# Designing a minibinder against glycyl-tRNA synthetase

A helical cysteine, with acidic residues and a hydrophobic patch nearby, marks this site on the alpha subunit of glycyl-tRNA synthetase from Gammaproteobacteria. The binder is a helical miniprotein of 94 residues.

Target sequence, possibly a single domain: MALTDNPEVNALIDRLCAEGCTVVQEYILALESGTEHPAYAHLDTAGRRLLLAELRAIMAVYESQG

Starting binder: SVEEELREVLRELAKEAEAHGIEEAREFAKFAGKLIELFFEEAGLSEEQKRRALREIRRELKKAAESLPGKPTEMSMIRQIRKVVVRTIRRILQ

Folding the sequences together gives this model.
């Protein structure tokens, strides 16, 4: 999976990951459902797709532990 | 050897996970190692490229651990591992 070079998307990913797995999962669900959220309100469609892709990749690793 | 270099990376990952309170730090590190190997196979790295990549990954993870704020979560550690591994492979292949 390739990483984005978009600094706004990267910073948001880092902040959400610092919140923990429950928060990351909540954002994945919101993005998948098209729910608007203040944290990513400033991102266009492409930015939101990059955000979702990375959060999914991280969560997949987390869920595969054990 | 690749095995020796990977073992050093896994030891460092387990140490960092344990230091930050991550439950089952050794299992976390083992799984991260499997991911590193998958990235290497997907990228088609030679044995020499794998050794170089592992040395660079180890160095970069040490730097990242020293600069992490507060108490990182498992999510933050997974995020850092992904960033370091992908960036390292890109440098080796470019």
């Amino acid at each position: 999976m390739a990483l984005t070079d978009n600094p706004e998307v990267n910073a948001l990913i880092d902040r959400l990951c610092a919140e923990g797995c429950t928060v990351v999962q909540e954002y994945i669900l919101a993005l998948e459902s098209g729910t608007e959220h203040p944290a990513y309100a400033h991102l266009d469609t492409a930015g939101r797709r990059l955000l979702l892709a990375e959060l999914r990749a991280i969560m997949a690793v987390y869920e595969s532990q054990g | 050897s690749v095995e020796e270099e990977l073992r050093e990376v896994l030891r460092e990952l387990a140490k960092e996970a344990e230091a930050h309170g991550i439950e089952e730090a050794r299992e976390f590190a083992k799984f991260a190692g499997k991911l590193i190997e998958l990235f290497f196979e997907e990228a088609g790295l030679s044995e020499e490229q794998k050794r170089r990549a592992l040395r660079e990954i180890r160095r970069e993870l040490k730097k990242a651990a020293e600069s992490l704020p507060g108490k990182p979560t498992e999510m933050s550690m997974i995020r850092q591992i992904r960033k370091v591994v992908v960036r390292t492979i890109r440098r080796i292949l470019q």

All structures and changes in binding here come from prediction, not measurement. Each trial makes replacements in the parent sequence, the best design so far, and is compared with it.

## 1. Glu74Asp and Ile78Phe

Binder Glu74 touches target Tyr62 and hydrogen-bonds to Gln65, while Ile78 rests against target Ile58, Val61 and Tyr62. What do a shorter acid and an aromatic ring do at these helix 4 positions?

Result: The modelled interface deteriorates, and the parent sequence stays. Asp74 still meets Tyr62 but loses the hydrogen bond, and Phe78 gives up Ile58. Shorter reach, a poorly fitting ring or both could be responsible.

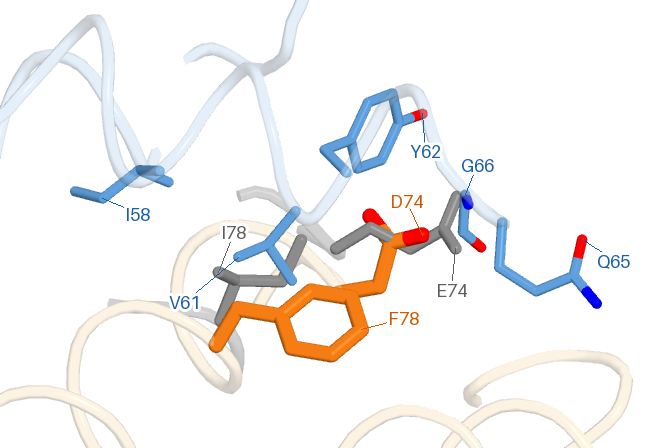
Ile78Phe and Glu74Asp beside target Ile58, Val61, Tyr62 and Gln65, with old side chains gray, new ones orange and target residues blue. The close-ups each come from a single predicted structure, whose polar contacts are dashed; the discussion ignores those that don't recur across predictions.

## 2. Met75Arg and Arg82Met

In helix 4, Met75 lies among target Cys17, Gly20, Cys21, Val24, Ile58 and Tyr62. Binder Arg82 forms a salt bridge with target Glu54 and touches Ile58. Can the two trade side chains?

Result: The modelled interface deteriorates sharply, leaving no reliable binding pose. Putting a charge into nonpolar surroundings and removing a salt bridge are both plausible causes.

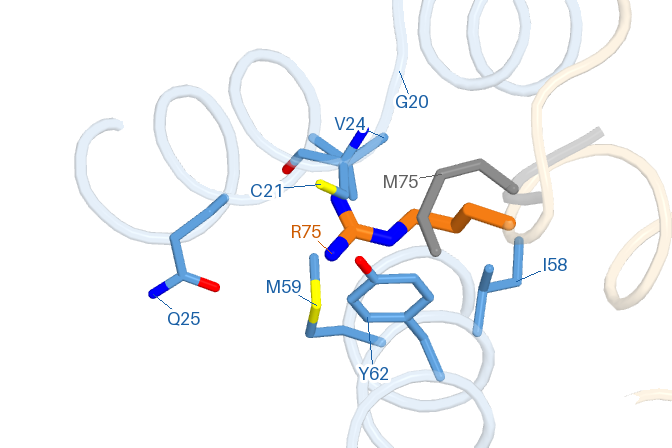
Met75Arg overlaid on the parent's pose, near target Cys21, Val24, Ile58 and Tyr62.

## 3. Arg79Lys and Arg90Lys

Also in helix 4, Arg79 forms salt bridges with target Asp14 and Glu54, hydrogen-bonds to Asn10 and touches Ile13, Cys17 and Ile58. Binder Arg90 hydrogen-bonds to the backbone of target Leu3. How does lysine fare in their place?

Result: A large deterioration follows, and the binder cannot be placed with confidence. Since charge is preserved, the reach and hydrogen-bonding geometry of arginine probably matter in at least one position.

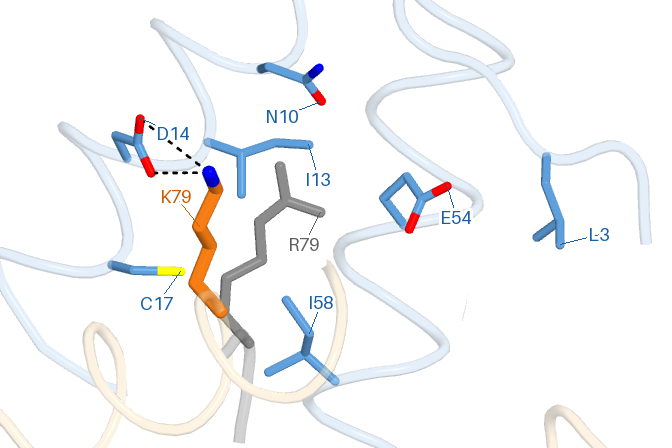
Arg79Lys among target Asn10, Asp14 and Glu54.

## 4. Arg79Val and Arg90Phe

The same binder arginines hold the target's acidic pair and Leu3 backbone, respectively. What happens when both become hydrophobic?

Result: The modelled interface deteriorates severely, with no dependable pose. Valine can neither pair with the acids nor offer Asn10 a side-chain hydrogen bond, a likely cost, although Phe90 may contribute.

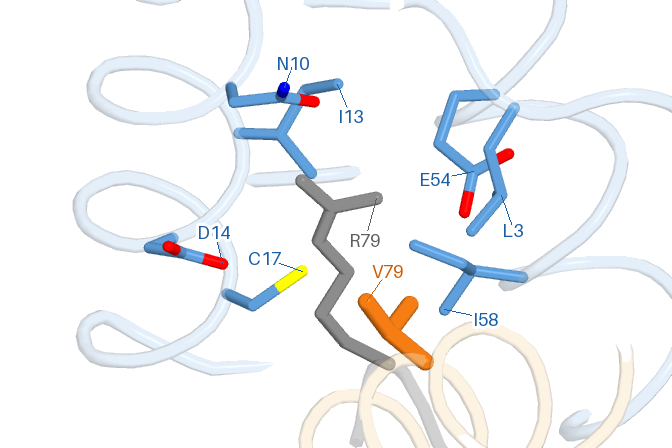
Arg79Val superimposed on the parent's pose, with target Asn10, Asp14 and Glu54.

## 5. Ala65Ile and Met75Ala

Ala65, in binder helix 3, has no lasting target contact, whereas Met75 spans the patch from target Cys17 to Tyr62. What comes of enlarging the first and trimming the second?

Result: The modelled interface improves, and both replacements enter the parent sequence. Ala75 touches only Cys17 and Cys21, and Ile65 stays out of the interface. Binder Glu74 gains a hydrogen bond to target Tyr62 and Glu42 meets target Met1, though some other contacts lapse. Alanine may let helix 4 settle better, or isoleucine may firm up the binder's fold; the trial cannot separate them.

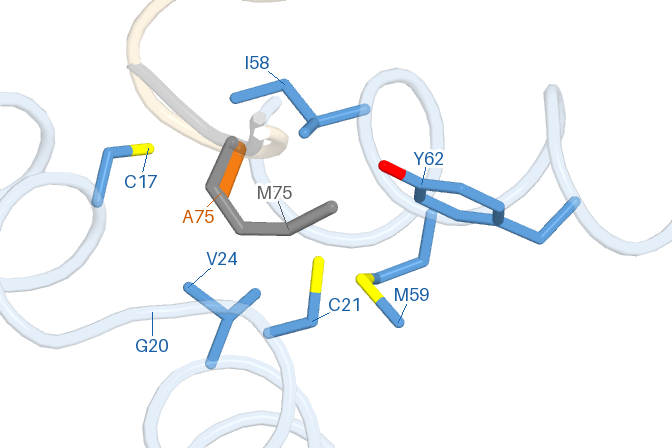
Met75Ala facing target Cys17, Gly20, Cys21 and Tyr62.

## 6. Ser76Leu

Ser76, early in binder helix 4, sits against target Cys17. How does a larger, nonpolar side chain fare?

Result: The modelled interface deteriorates. Leu76 reaches target Ala18 as well as Cys17, but binder Glu74 loses its hydrogen bond to Tyr62 and Ala75 leaves Cys21. The added bulk seems to shift how the helix sits.

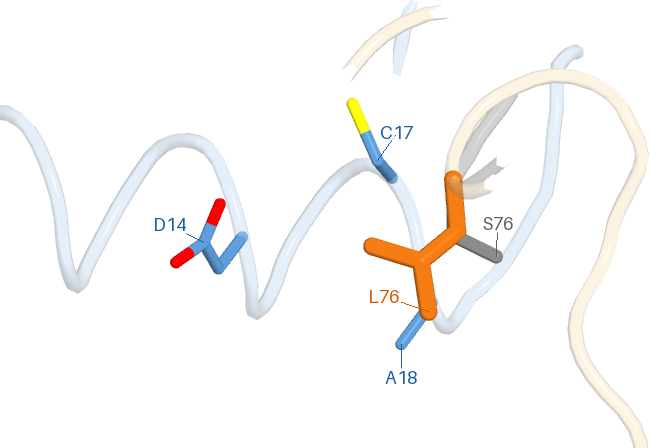
Ser76Leu next to target Asp14, Cys17 and Ala18.

## 7. Glu42Leu and Ser76Glu

Glu42, in binder helix 2, touches target Met1, and Ser76 adjoins target Cys17. What if the first loses a negative charge and the second gains one?

Result: The modelled interface deteriorates greatly, and no convincing pose emerges. Glu76 might crowd the site or repel target Asp14, but the loss of Glu42 could also matter.

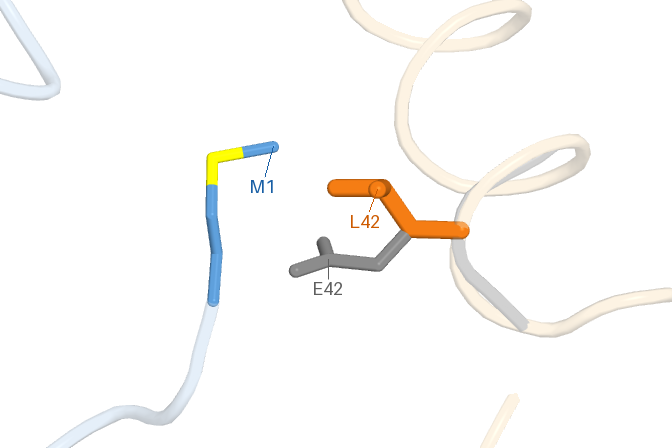
Glu42Leu laid over the parent's pose, beside target Met1.

## 8. Phe39Val

Phe39, in binder helix 2, leans on target Met1. What follows when its ring gives way to a small branched side chain?

Result: The modelled interface improves, so Val39 is carried forward. It keeps the Met1 contact, while binder Arg82 gains a hydrogen bond to the backbone of target Ala2 and lies against Glu54 and Ala57. Binder Glu74 loses its packing against Tyr62. Removing the ring may give the target's N-terminus room to settle near Arg82.

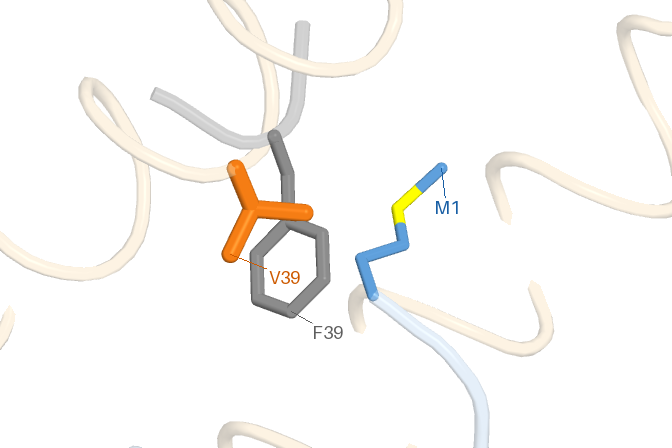
Phe39Val alongside target Met1.

## 9. Arg82Asn

Binder Arg82 now links the target's Ala2 backbone, Glu54 and Ala57. Can a short, neutral amide take its place?

Result: The modelled interface deteriorates steeply, and the binder's position becomes uncertain. This lone replacement shows that Arg82 matters to the prediction, presumably because it has the charge to pair with Glu54 and the length to reach the N-terminus.

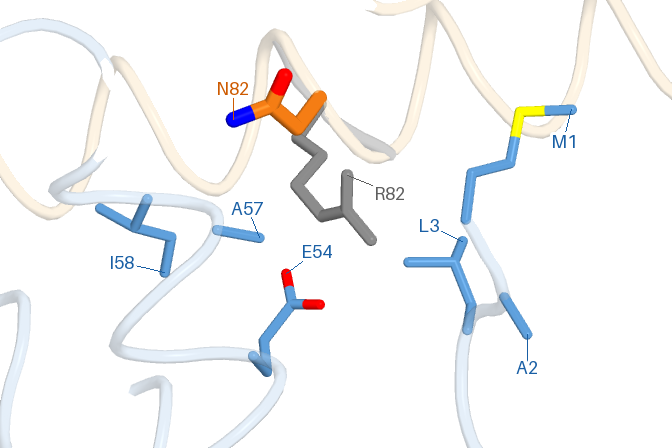
Arg82Asn overlaid on the parent's pose, near target Ala2, Glu54 and Ala57.

## 10. Glu42Ile and Thr73Ser

Binder Glu42 touches target Met1 and hydrogen-bonds to its backbone. Thr73, in the loop before helix 4, hydrogen-bonds to the backbone of target Cys17 and contacts Ala18 and Gly20. What do isoleucine and serine do here?

Result: Deterioration is severe, with no trustworthy pose to inspect. Isoleucine has no side-chain hydrogen-bonding group, and serine lacks threonine's methyl, so either may loosen an edge of the interface.

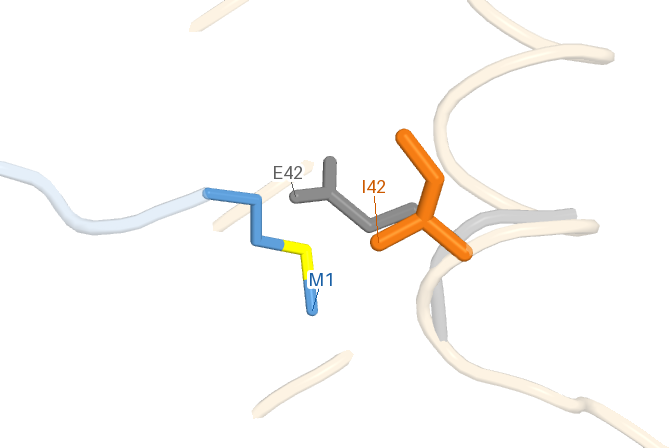
Glu42Ile superimposed on the parent's pose, with target Met1.

## 11. Ser76Lys and Arg79Gln

Binder Ser76 touches target Cys17, and Arg79 bridges target Asp14 and Glu54. Can the positive charge move one helical turn earlier?

Result: The modelled interface deteriorates by a wide margin. Lys76 forms a salt bridge with Asp14, and Gln79 hydrogen-bonds to that acid while touching Cys17 and Ile58. Neither engages Glu54 or Asn10, which suggests that they replace only part of the arginine's network.

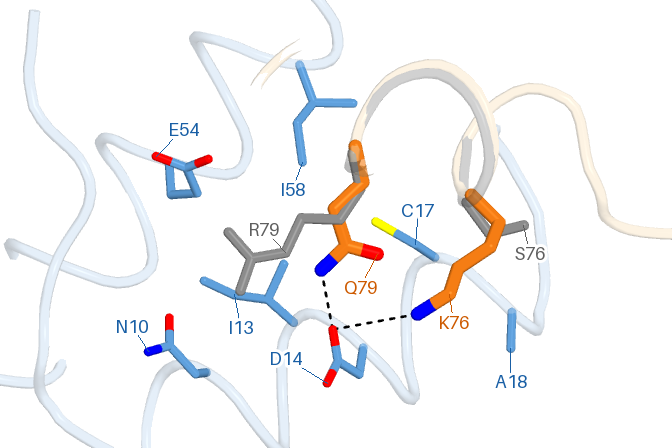
Arg79Gln and Ser76Lys among target Asn10, Asp14, Cys17 and Glu54.

## 12. Leu38Ile and Arg90Glu

Leu38, in binder helix 2, makes no persistent target contact, and Arg90 now only grazes target Ala2 and Leu3. What is the effect of an isomer at one and a charge reversal at the other?

Result: The modelled interface improves, and the parent sequence takes both replacements. Neither new residue holds a steady target contact. Binder Arg82 gains a hydrogen bond to the Met1 backbone and Arg87 meets Leu3, while Lys83 loses its salt bridge to target Asp14. The benefit appears indirect, and the contacts do not reveal its source.

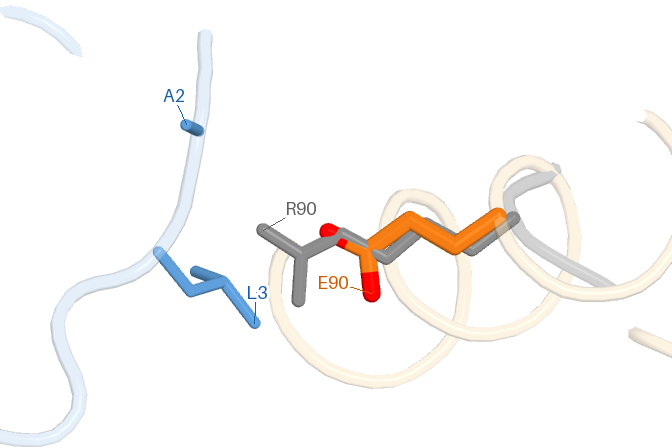
Arg90Glu near target Ala2 and Leu3.

## 13. Arg79Tyr and Arg82Tyr

Both binder arginines pair with target Glu54, with Arg79 also holding Asp14 and Asn10, and Arg82 the Met1 backbone. How do tyrosines, also large and able to hydrogen-bond, compare?

Result: The modelled interface deteriorates drastically, and no pose is well defined. Rigid, neutral rings probably cannot substitute for flexible cations beside these acids.

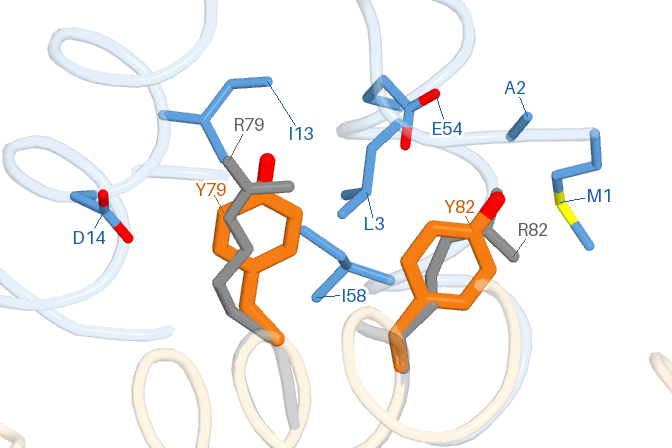
Arg79Tyr and Arg82Tyr with target Met1, Asp14, Glu54 and Ile58.

## 14. Ala75Gly

Binder Ala75 nestles against target Cys17, Gly20 and Cys21. What happens without its methyl group?

Result: There is a large deterioration in the modelled interface, and the binder has no reliable placement. Glycine removes a nonpolar contact and tends to destabilize helices, and either effect could explain this.

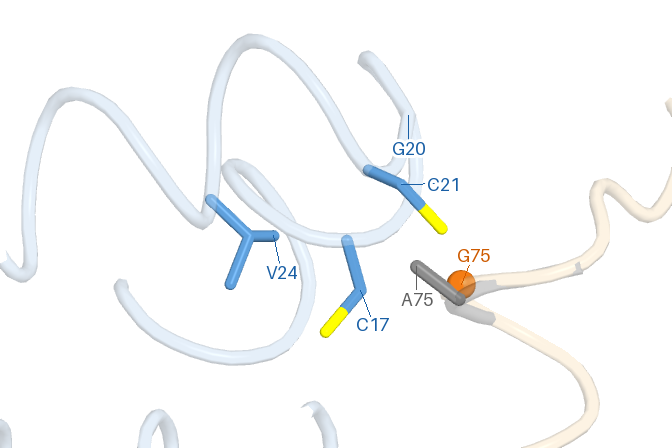
Ala75Gly laid over the parent's pose, facing target Cys17, Gly20, Cys21 and Val24.

## 15. Val39Tyr and Arg87Tyr

Binder Val39 touches target Met1, and Arg87, late in helix 4, touches target Leu3. What does a tyrosine at each position do?

Result: The modelled interface is essentially unchanged, and the parent sequence stays. Tyr39 keeps Met1, which binder Ile89 now also reaches. Tyr87 lets go of Leu3, Arg82 loses its Met1 hydrogen bond, and binder Phe31 leaves target Val61. Gains may offset losses, and a ring at position 39 appears tolerable in this combination.

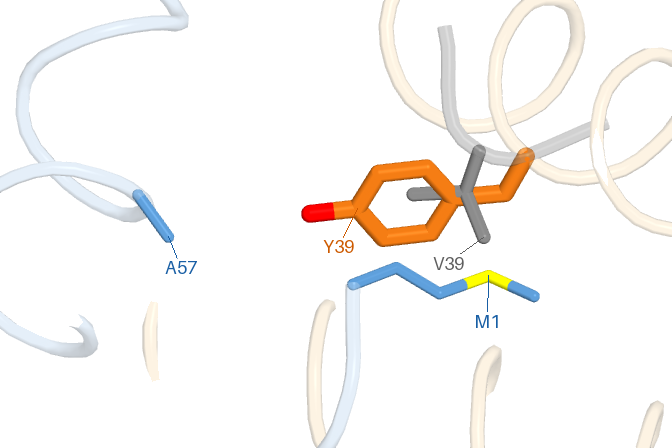
Val39Tyr beside target Met1 and Ala57.

## 16. Val39Met and Lys83Leu

Val39 and helix 4's Lys83 contact target Met1 and Leu3, respectively. How do methionine and leucine suit these nonpolar partners?

Result: The modelled interface deteriorates. Met39 has no stable target contact, Leu83 only brushes Leu3, and binder Arg82 and Arg87 lose contacts too. Hydrophobicity alone seems insufficient to hold the target's N-terminus.

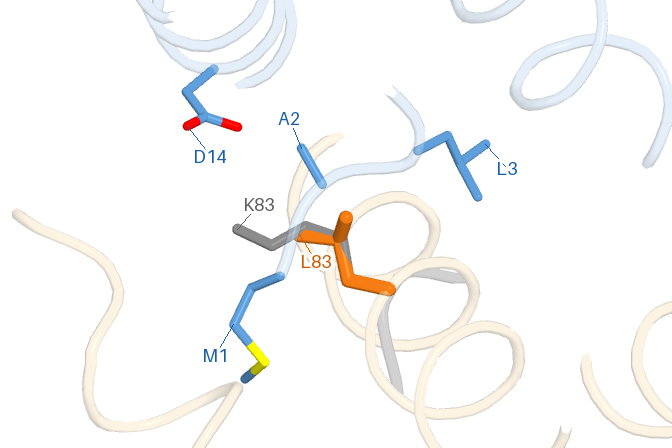
Lys83Leu near target Met1, Ala2, Leu3 and Asp14.

## 17. Leu35Val and Ile78Val

Leu35, in binder helix 2, meets target Val61, while Ile78 covers target Ile58, Val61 and Tyr62. What if each is one carbon smaller?

Result: With the valines, the modelled interface deteriorates. Both still touch Val61, but Val78 misses Tyr62. Binder Ser76 gains backbone hydrogen bonds to the target as Ala75 leaves Gly20 and Cys21, suggesting that the binder shifts into a looser hydrophobic fit.

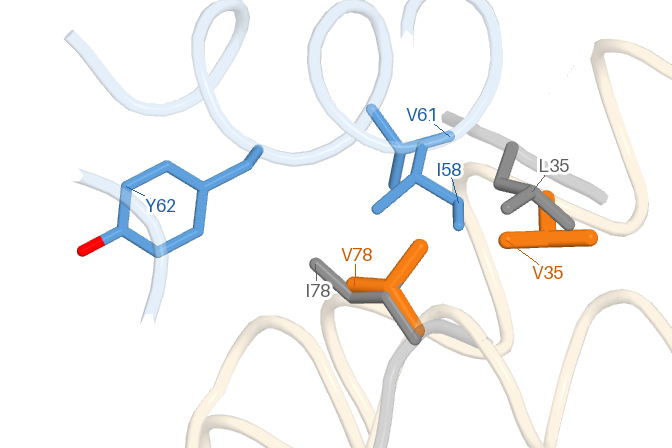
Ile78Val and Leu35Val against target Ile58, Val61 and Tyr62.

## 18. Lys83Ala

Binder Lys83 lies along target Leu3 and no longer pairs with Asp14. What does cutting it back to a methyl do?

Result: The modelled interface deteriorates. Ala83 scarcely reaches Leu3, and binder Arg82 loses its hydrogen bond to Met1, as it does in the Leu83 variant. Lysine's long, unbranched chain may help position the N-terminus, and its charge may still count.

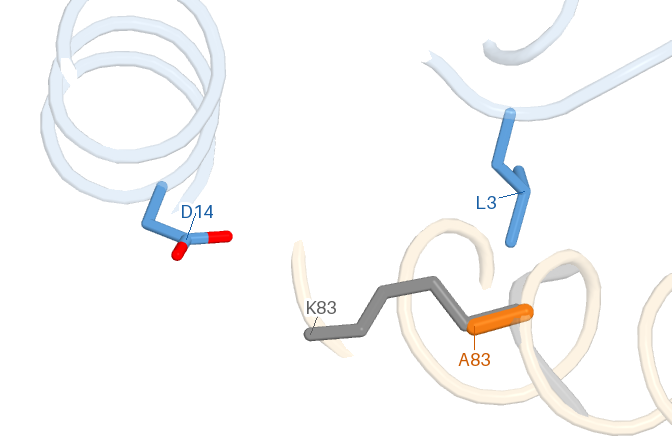
Lys83Ala with target Leu3 and Asp14.

## What does this target want from a binder?

The best design comes from trial 12 and carries Leu38Ile, Phe39Val, Ala65Ile, Met75Ala and Arg90Glu. Its modelled interface improves greatly on the starting one and is predicted with confidence.

Final binder: SVEEELREVLRELAKEAEAHGIEEAREFAKFAGKLIEIVFEEAGLSEEQKRRALREIRRELKKAIESLPGKPTEASMIRQIRKVVVRTIERILQ

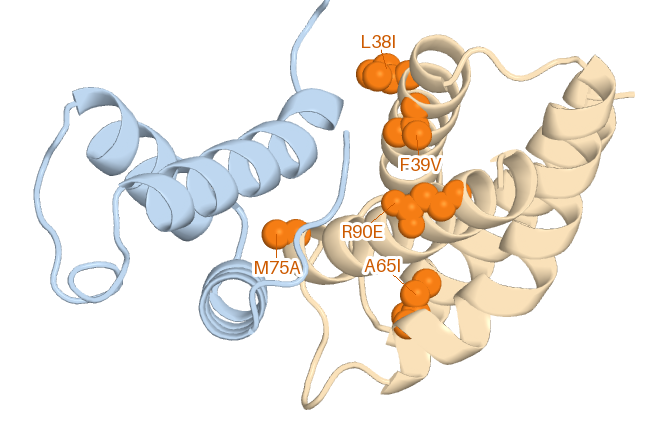
The final complex, with the target pale blue, the binder pale orange and side chains that differ from the start as orange spheres.

The predictions favor an interface carried by binder helix 4, with Arg79 joining target Asn10, Asp14 and Glu54, and Arg82 linking Glu54 to the N-terminal backbone. Every variant lacking either arginine fares far worse, though only Arg82 is tested alone.

Around target Cys17, they favor compact binder residues: threonine at 73, alanine at 75 and serine at 76, with Glu74 reaching target Tyr62. The target's Ile58, Val61 and Tyr62 suit hydrophobic cover from Ile78, supported by Phe31 and Leu35. At the target's N-terminus, valine at 39 does better than phenylalanine against Met1, and Lys83 lies along Leu3 with Val86 and Arg87.

The predictions disfavor glycine at 75, bulky side chains at 76 and shorter ones at 83. On the weaker evidence of paired replacements, they also disfavor resizing Ile78 or making Glu42 hydrophobic.